# Design review: a minibinder against phosphoglycolate phosphatase

The target was phosphoglycolate phosphatase from Holophagaceae.

Target sequence: MKLVIWDFDGTLADTRPIIEAGMDHALGRLGLPPEVREEWLKYVGLPVEEGIRQTFGPLGLTVEEVLPVYRTFKHSEHEHLITGFDGMTELLAELHRRGVRQAVASSKRSEPLRRQIAALEWTTYFDPVISPDEVSRPKPDPESIHVILAALGAAPEDTVMVGDTPFDLEMAQRAGVKGVAVGHGFYGQRDLHAFSPMAYAPDVAALRDVLLAWSGA

Starting binder sequence: MTLWEVVREEARAAIRAFERELEQGMAGNPEMRRLFRRLRRVFRRAERAHRRGDAEGLRRARQELARINAKRKVQMIRHEAAQSGSSSSDDGY

Co-folded model of the target and the binder:
């Protein structure tokens, strides 16, 4: 009764192009230089409001000032930029065939998260799908993992959290769940070691090897 | 371009934008008027820093000018939204 909990952005799906497009749009509207985007990218993996607070607060701009500007970029009109990482659909299907349960814990809001999962034809692989909308305390707080474990009756020792950000790995550590770090997303291996993942997979092929070995143990 | 030449060009562009926007309907917006007064004060401070050879003072002034200009653009975006009267950004993000 093994369980894999997945992050979405930068883990399952290559969302960097749409994320950068939205950031560049907001910065262009505000007349801010590209250094601000590089700072903002450090907070991918948190809810968008917190990333804005961390990035723009030191510049004297509030979430209430920036978020409406950010939302003038119609992300829903650009979702064609989102793809699954090569090999990911096959990995999800293989884990499903092996009876491994799969859930999502993401900092992406519920509506776009579910829409993007459906667009990739992945809806049947994930139950439950947890976004910040369904919890009181977002990543790196362990609440999303606790909700998933309770919903499925799953043990922490039979569970791994797969993610590409320090926020995913901290969440896993605080929940007592093993973390698997991936290198194909937003963060590099050095940033991810701080939270003692059980494995680091530089790409989807390596991730497949880690998860299939773990699930057969 | 020198740092002073960059700051001067950026400040002059912002001043022209404020003047046009205030003339074209924003004169009744107290935040726009406050930002424009602040912009002019910061530009004078930048000029003094340049005359003294105070590069750090000039860098600080440039950062503040950029901040003021970003807040001006926020006010213009809010004004445009109010003029349209429609909810235009509800894509769930």
């Amino acid at each position: 009764m093994k369980l894999v909990i997945w992050d979405f952005d930068g883990t399952l799906a290559d969302t960097r192009p749409i994320i950068e497009a939205g950031m560049d749009h907001a910065l262009g509207r505000l007349g801010l230089p590209p250094e601000v985007r590089e700072e903002w990218l450090k907070y991918v993996g948190l809810p968008v409001e917190e990333g804005i607070r961390q990035t723009f607060g030191p510049l004297g701009l509030t979430v209430e000032e920036v978020l409406p500007v950010y939302r003038t970029f119609k992300h829903s009109e650009h979702e064609h930029l989102i793809t699954g990482f090569d090999g990911m659909t096959e990995l999800l299907a293989e884990l499903h065939r092996r009876g491994v349960r799969q859930a999502v814990a993401s900092s992406k809001r519920s509506e776009p998260l579910r829409r993007q999962i459906a667009a990739l034809e992945w809806t049947t692989y994930f139950d439950p799908v947890i976004s910040p909308d369904e919890v009181s305390r977002p990543k790196p707080d362990p609440e999303s993992i606790h909700v998933i474990l309770a919903a499925l009756g799953a043990a922490p020792e039979d569970t791994v959290m797969v993610g590409d950000t320090p926020f995913d790995l901290e969440m896993a550590q605080r929940a007592g769940v093993k973390g698997v770090a991936v290198g194909h997303g937003f963060y590099g291996q050095r940033d991810l070691h701080a939270f003692s993942p059980m494995a680091y997979a530089p790409d989807v092929a390596a991730l497949r090897d880690v998860l299939l070995a773990w699930s057969g143990a | 371009m020198t740092l002073w030449e960059v700051v001067r060009e950026e400040a002059r562009a912002a001043i022209r934008a404020f003047e046009r926007e205030l003339e074209q309907g924003m004169a009744g917006n107290p935040e726009m008027r406050r930002l424009f007064r602040r912009l002019r004060r910061v530009f004078r401070r930048a000029e003094r820093a340049h005359r003294r050879g105070d590069a750090e003072g000039l860098r600080r002034a440039r950062q503040e000018l950029a901040r003021i200009n970003a807040k001006r653009k926020v006010q213009m975006i809010r004004h445009e939204a109010a003029q349209s009267g429609s909810s235009s950004s509800d894509d769930g993000y």

All structures and binding effects described here were computed, and none was measured.

## Helix 3 and the C-terminal loop

The first design changed binder lysine 73 to histidine and glutamine 75 to leucine, both in helix 3. Lys73 had rested against target Leu30 and Gly31, while Gln75 had no regular partner. Predicted engagement waned sharply, and both mutations were dropped. The binder could not be placed reliably, leaving the cause unclear.

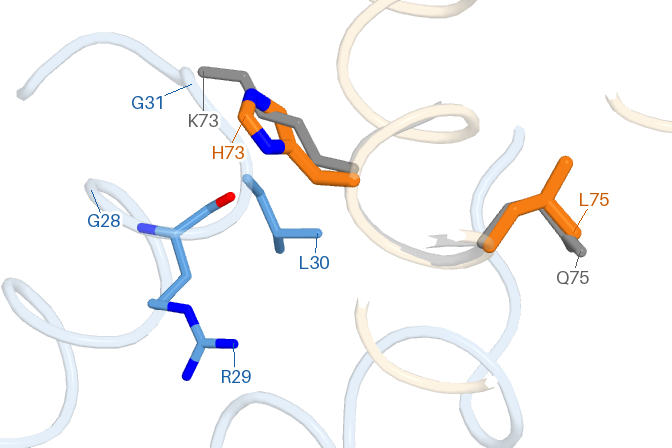
Lysine 73 to histidine and glutamine 75 to leucine near target Leu30 and Gly31, with old side chains gray, new ones orange and target residues blue. Only one of the repeated predictions is pictured each time, with dashes for its possible hydrogen bonds; the text follows the consensus of the predictions, so the two can differ.

Next came alanine 70 to leucine and, in the loop, aspartate 90 to asparagine. Ala70 had touched target Leu61, and Asp90 had no lasting contact. Recognition was predicted to continue essentially unaltered, so the starting design stayed. Leu70 reached target Leu32 as well as Leu61, and Asn90 met target Arg71, but binder Lys71 lost its packing against Leu61, perhaps offsetting those gains.

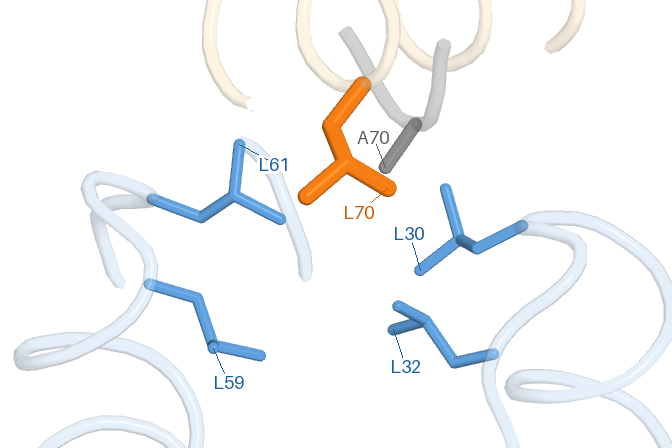
Alanine 70 to leucine, with target Leu30, Leu32, Leu59 and Leu61.

Arginine 67 to lysine was paired with tyrosine 93 to serine. Arg67 had lain against target Leu59. Tyr93 had touched target His75 and Pro112 and hydrogen-bonded with Arg71, Glu79, Arg109 and Gln116. The variant was modelled as a compromised binder and set aside. Its placement was uncertain; losing the well-connected tyrosine was a plausible cause, though not one tested alone.

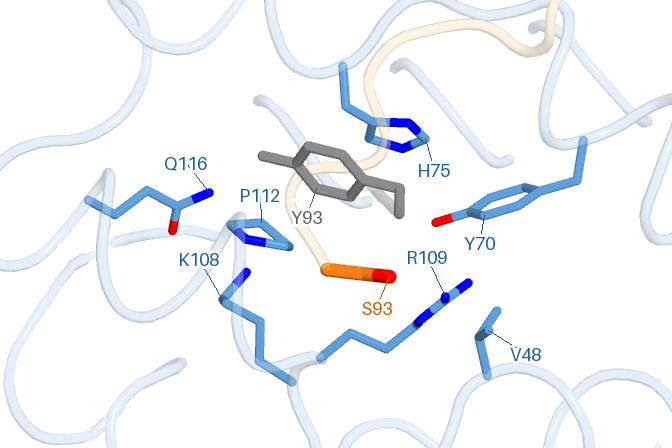
Tyrosine 93 to serine, overlaid on the earlier design's pose, with target His75, Arg109, Pro112 and Gln116.

Lysine 71 to proline replaced a residue that hydrogen-bonded to the target's Gly60 backbone, leaned on Leu61 and formed a salt bridge with Glu65. The computed effect on binding was strongly negative, and Lys71 stayed. No dependable complex emerged. Proline lacks the charge and probably also distorted the helix.

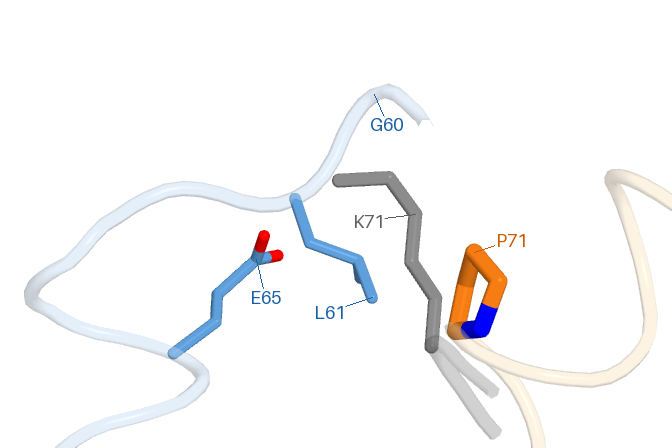
Lysine 71 to proline, with target Gly60, Leu61 and Glu65.

## The helix face opposite target Leu30, Leu61 and Val69

Alanine 66 to tyrosine altered a binder position with no consistent target contact. Predicted engagement intensified, making this the best design so far. Tyr66 only grazed target Gly31, so the contacts did little to explain the gain.

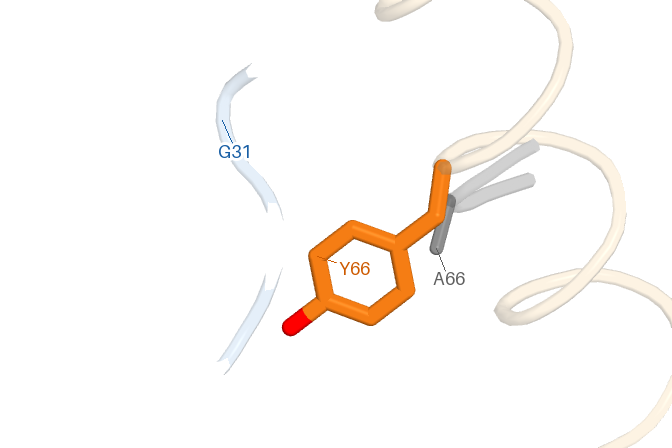
Alanine 66 to tyrosine, with target Gly31.

On that background, alanine 70 to phenylalanine enlarged a side chain lying against target Leu30 and Leu61. Recognition was predicted to deteriorate greatly, and the mutation was rejected. No reliable pose was found; the ring may have been too bulky to fit among the leucines.

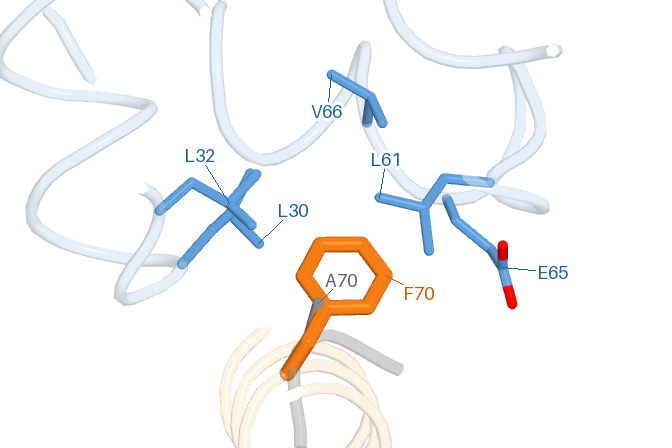
Alanine 70 to phenylalanine, with target Leu30, Leu32 and Leu61.

Lysine 73 to glutamine changed a residue then touching target Arg29 and Leu30. The variant behaved in the model as a weaker binder and was not kept. Gln73 hydrogen-bonded to target Arg29 and touched Val69, but binder Ala70 lost its leucine contacts and Lys71 its bond to target Gly60. The new interactions may have come at the cost of shifting the helix.

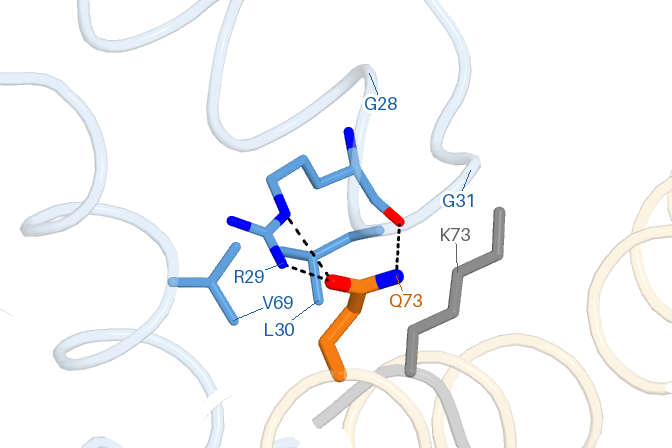
Lysine 73 to glutamine, with target Arg29, Leu30 and Val69.

The next design combined arginine 67 to tyrosine with isoleucine 77 to phenylalanine. Arg67 had bonded to the backbone of target Leu59, and Ile77 had touched target Arg29 and Val69. The predicted effect was strongly positive, and both mutations were carried forward. Tyr67 lay on target Leu59 and Gly60, Phe77 spread across target Pro68, Val69 and Thr72, and binder Ala70 gained target Leu32. Broader nonpolar packing was the likely reason, although neither mutation was tried alone.

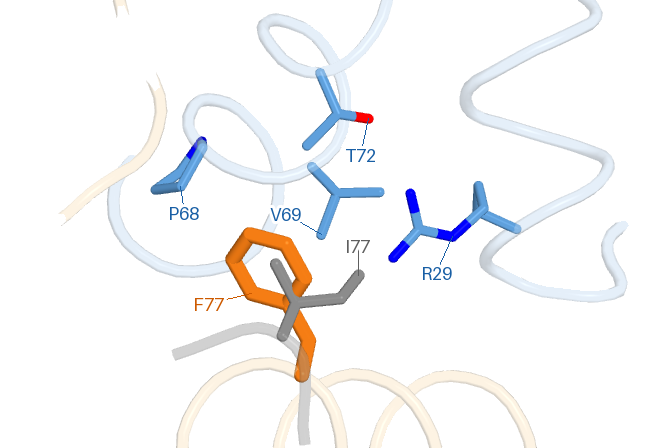
Isoleucine 77 to phenylalanine, with target Arg29, Pro68, Val69 and Thr72.

Asparagine 69 to aspartate came with alanine 70 to threonine. Asn69 had brushed target Leu30, while Ala70 sat against target Leu32 and Leu61. Modelled engagement fell steeply, and neither was retained. The binder had no trustworthy placement; a charge and a branched polar side chain may both have suited this oily patch poorly.

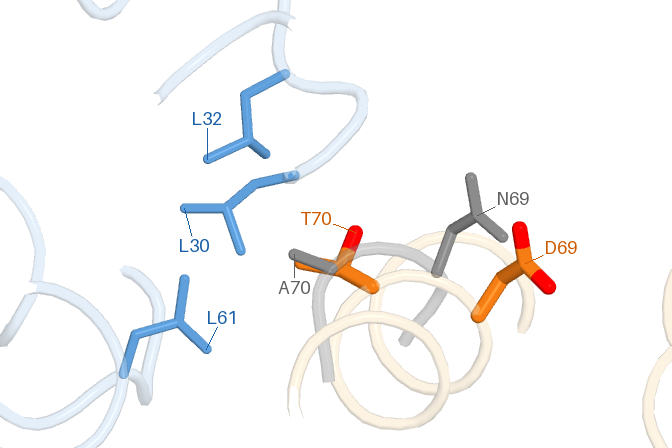
Asparagine 69 to aspartate and alanine 70 to threonine, with target Leu30, Leu32 and Leu61.

Asparagine 69 to tryptophan was then tried alone, at the same glancing contact with target Leu30. Recognition was expected to deteriorate severely, so Asn69 remained. Trp69 settled on target Gly31, and binder Asp91 lost its packing against target His75. These small changes did not account for so large a loss.

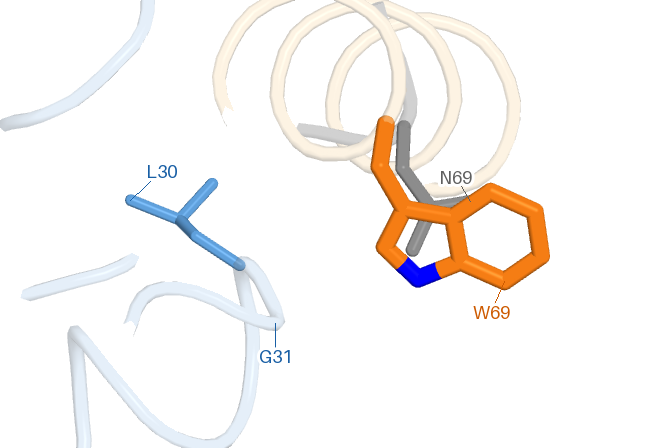
Asparagine 69 to tryptophan, with target Leu30 and Gly31.

Lysine 71 to arginine was combined with arginine 78 to histidine. Lys71 had held target Gly60, Leu61 and Glu65, while Arg78 skimmed target Glu64 and Glu65. The variant was a poorer predicted binder and was discarded. Arg71 kept the lysine's interactions, and His78 bonded to the target's Glu65 backbone and touched Pro68. Despite gains elsewhere, binder Ala70 lost target Leu61; that, or reduced positive charge beside the glutamates, may have mattered.

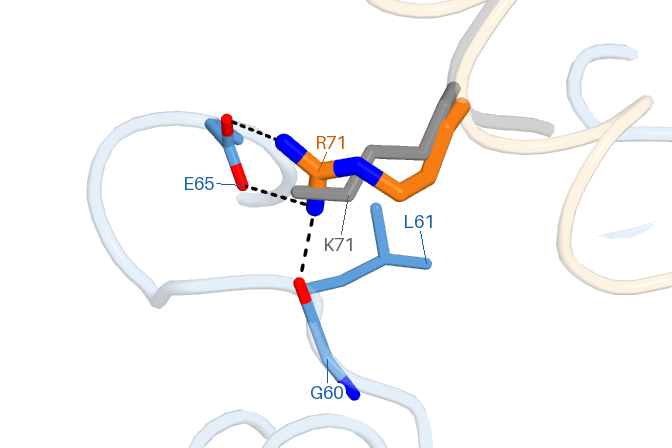
Lysine 71 to arginine, with target Gly60, Leu61 and Glu65.

Alanine 70 to leucine returned on its own, with Ala70 now against target Leu32 and Leu61. The computed effect was strongly negative, and alanine stayed. No convincing pose resulted. Leucine had been tolerated earlier alongside Asn90, so the room available here probably depended on the rest of the binder, which now carried Tyr66, Tyr67 and Phe77.

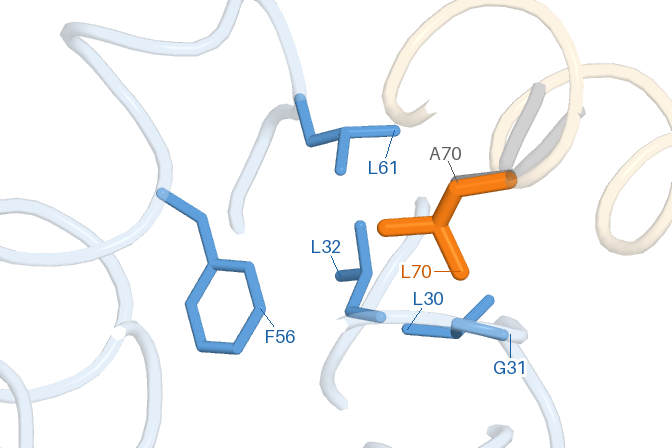
Alanine 70 to leucine, overlaid on the earlier design's pose, with target Leu30, Leu32, Phe56 and Leu61.

## The helix flanks and the loop's charged partners

Tyrosine 67 to arginine accompanied serine 89 to aspartate. Tyr67 had covered target Leu59 and Gly60, and Ser89 had lightly touched target Arg71 and Lys74. Predicted engagement persisted about unchanged, and the best design so far stood. Arg67 still met Leu59, and Asp89 formed a salt bridge with Lys74. Either the tyrosine was dispensable or the new bridge made up for it.

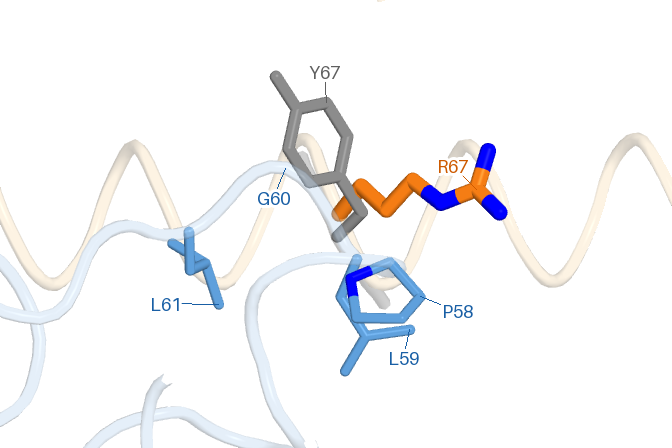
Tyrosine 67 to arginine, with target Leu59, Gly60 and Leu61.

Arginine 78 to histidine was next paired with aspartate 90 to serine. Arg78 had been just within reach of target Glu64 and Glu65, while Asp90 now formed salt bridges with target Arg71 and Arg109. Recognition was predicted to deteriorate, and both mutations were left behind. His78 touched target Pro68 and Ser90 found no stable partner, suggesting weaker charge pairing at either site or both.

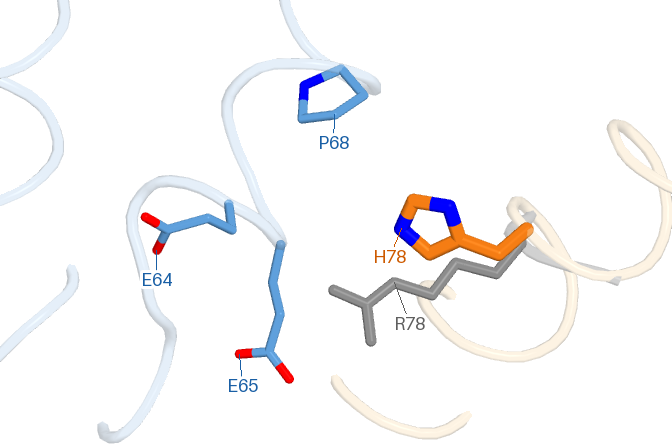
Arginine 78 to histidine, with target Glu64, Glu65 and Pro68.

Another design joined lysine 73 to tyrosine with arginine 78 to histidine. Lys73 had rested on target Leu30 and Gly31, with Arg78 near the same glutamates. The variant was modelled as a compromised binder and not adopted. Tyr73 hydrogen-bonded to target Arg29 and touched Leu30 and Val69, while His78 met the target's Glu65 backbone and Pro68. The added contacts did not explain the loss, though both mutations removed positive charge.

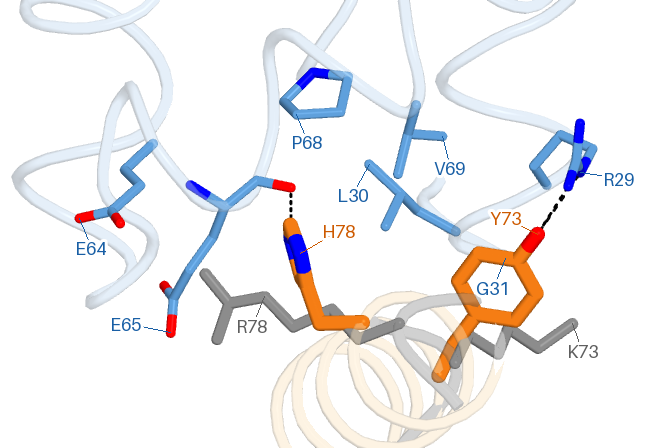
Lysine 73 to tyrosine and arginine 78 to histidine, with target Arg29, Leu30, Glu65 and Pro68.

Tyrosine 67 to valine was made together with aspartate 91 to glutamate. Tyr67 had lain on target Leu59 and Gly60; Asp91 had touched target Lys74 and bonded to the backbone of His75 and Ser76. The predicted effect was positive, giving a new best design so far. Val67 packed against target Leu59 and Leu61. Glu91 formed a salt bridge with target Arg109, despite the like charge of nearby Glu111, while binder Asp90 gave up its own bridge there. A better nonpolar fit, the rearranged loop or both could have helped.

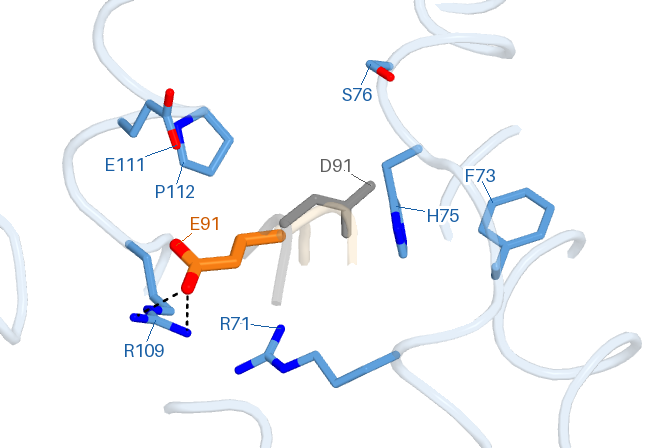
Aspartate 91 to glutamate, with target His75, Ser76, Arg109, Glu111 and Pro112.

Valine 74 to phenylalanine came with glutamate 91 to arginine. Val74 had touched target Glu65, and Glu91 target Arg109 and Pro112. Computed engagement stayed about level, so neither was taken up. Phe74 extended to target Glu64 and Arg91 paired with target Glu111, while binder Arg78 lost a bond to the Glu64 backbone. Trading one salt bridge for another may have left little net change.

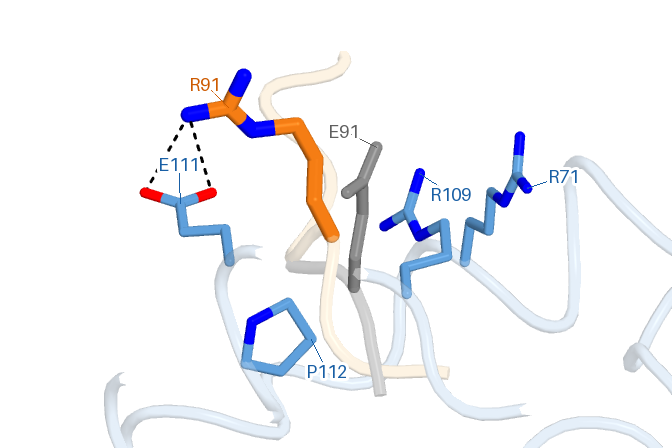
Glutamate 91 to arginine, with target Arg109, Glu111 and Pro112.

Lysine 73 to serine was combined with phenylalanine 77 to glutamate. Lys73 had touched target Leu30, and Phe77 had covered target Pro68, Val69 and Thr72. Recognition was expected to deteriorate, and both were dropped. Ser73 kept Leu30 and bonded to the target's Arg29 backbone. Glu77 formed a salt bridge with Arg29 but left Pro68 and Thr72, so the polar gains probably failed to replace the lost packing.

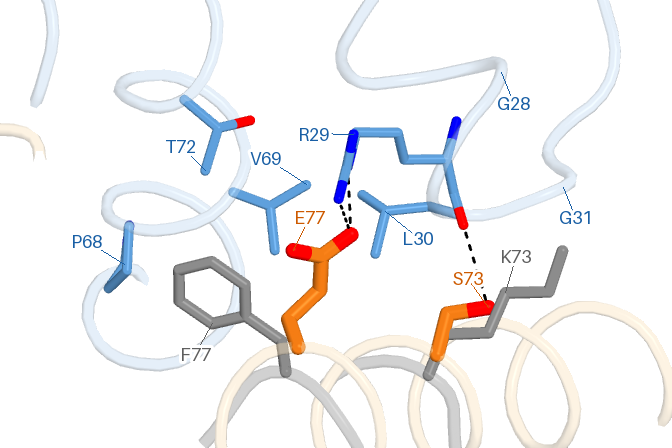
Lysine 73 to serine and phenylalanine 77 to glutamate, with target Arg29, Pro68, Val69 and Thr72.

## The whole interface

The best design overall carried alanine 66 to tyrosine, arginine 67 to valine, isoleucine 77 to phenylalanine and aspartate 91 to glutamate. It was predicted to bind far better than the start, with a confidently modelled interface.

Final binder sequence: MTLWEVVREEARAAIRAFERELEQGMAGNPEMRRLFRRLRRVFRRAERAHRRGDAEGLRRARQELYVINAKRKVQMFRHEAAQSGSSSSDEGY

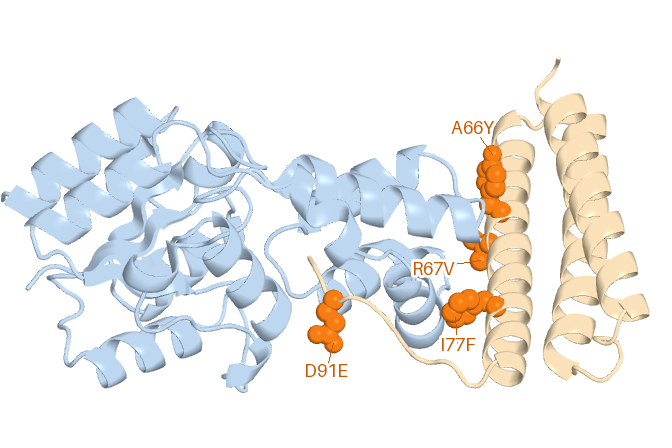
The final complex, with the target pale blue, the binder pale orange and side chains that differ from the start as orange spheres.

The predictions favored a binder helix with a small Ala70 against target Leu30, Leu32 and Leu61, flanked by Lys71 pairing with target Glu65 and Lys73 lying on Leu30. Tyrosine at 66 was the only gain traced to a single mutation. Aromatic Phe77, over target Pro68, Val69 and Thr72, and compact, nonpolar Val67 each belonged to a favored pair. In the loop, the predictions supported acidic residues at 90 and 91, though asparagine and arginine, respectively, were tolerated in paired changes. Tyr93 seemed worth keeping, although its target partners had shifted to Ile19, Val44 and Lys108.

The predictions argued against proline at 71, tryptophan at 69 and added bulk at 70 once its neighbors had changed. Every design that replaced Lys73 or put histidine at 78 also fared worse, mostly in paired mutations and often despite new hydrogen bonds.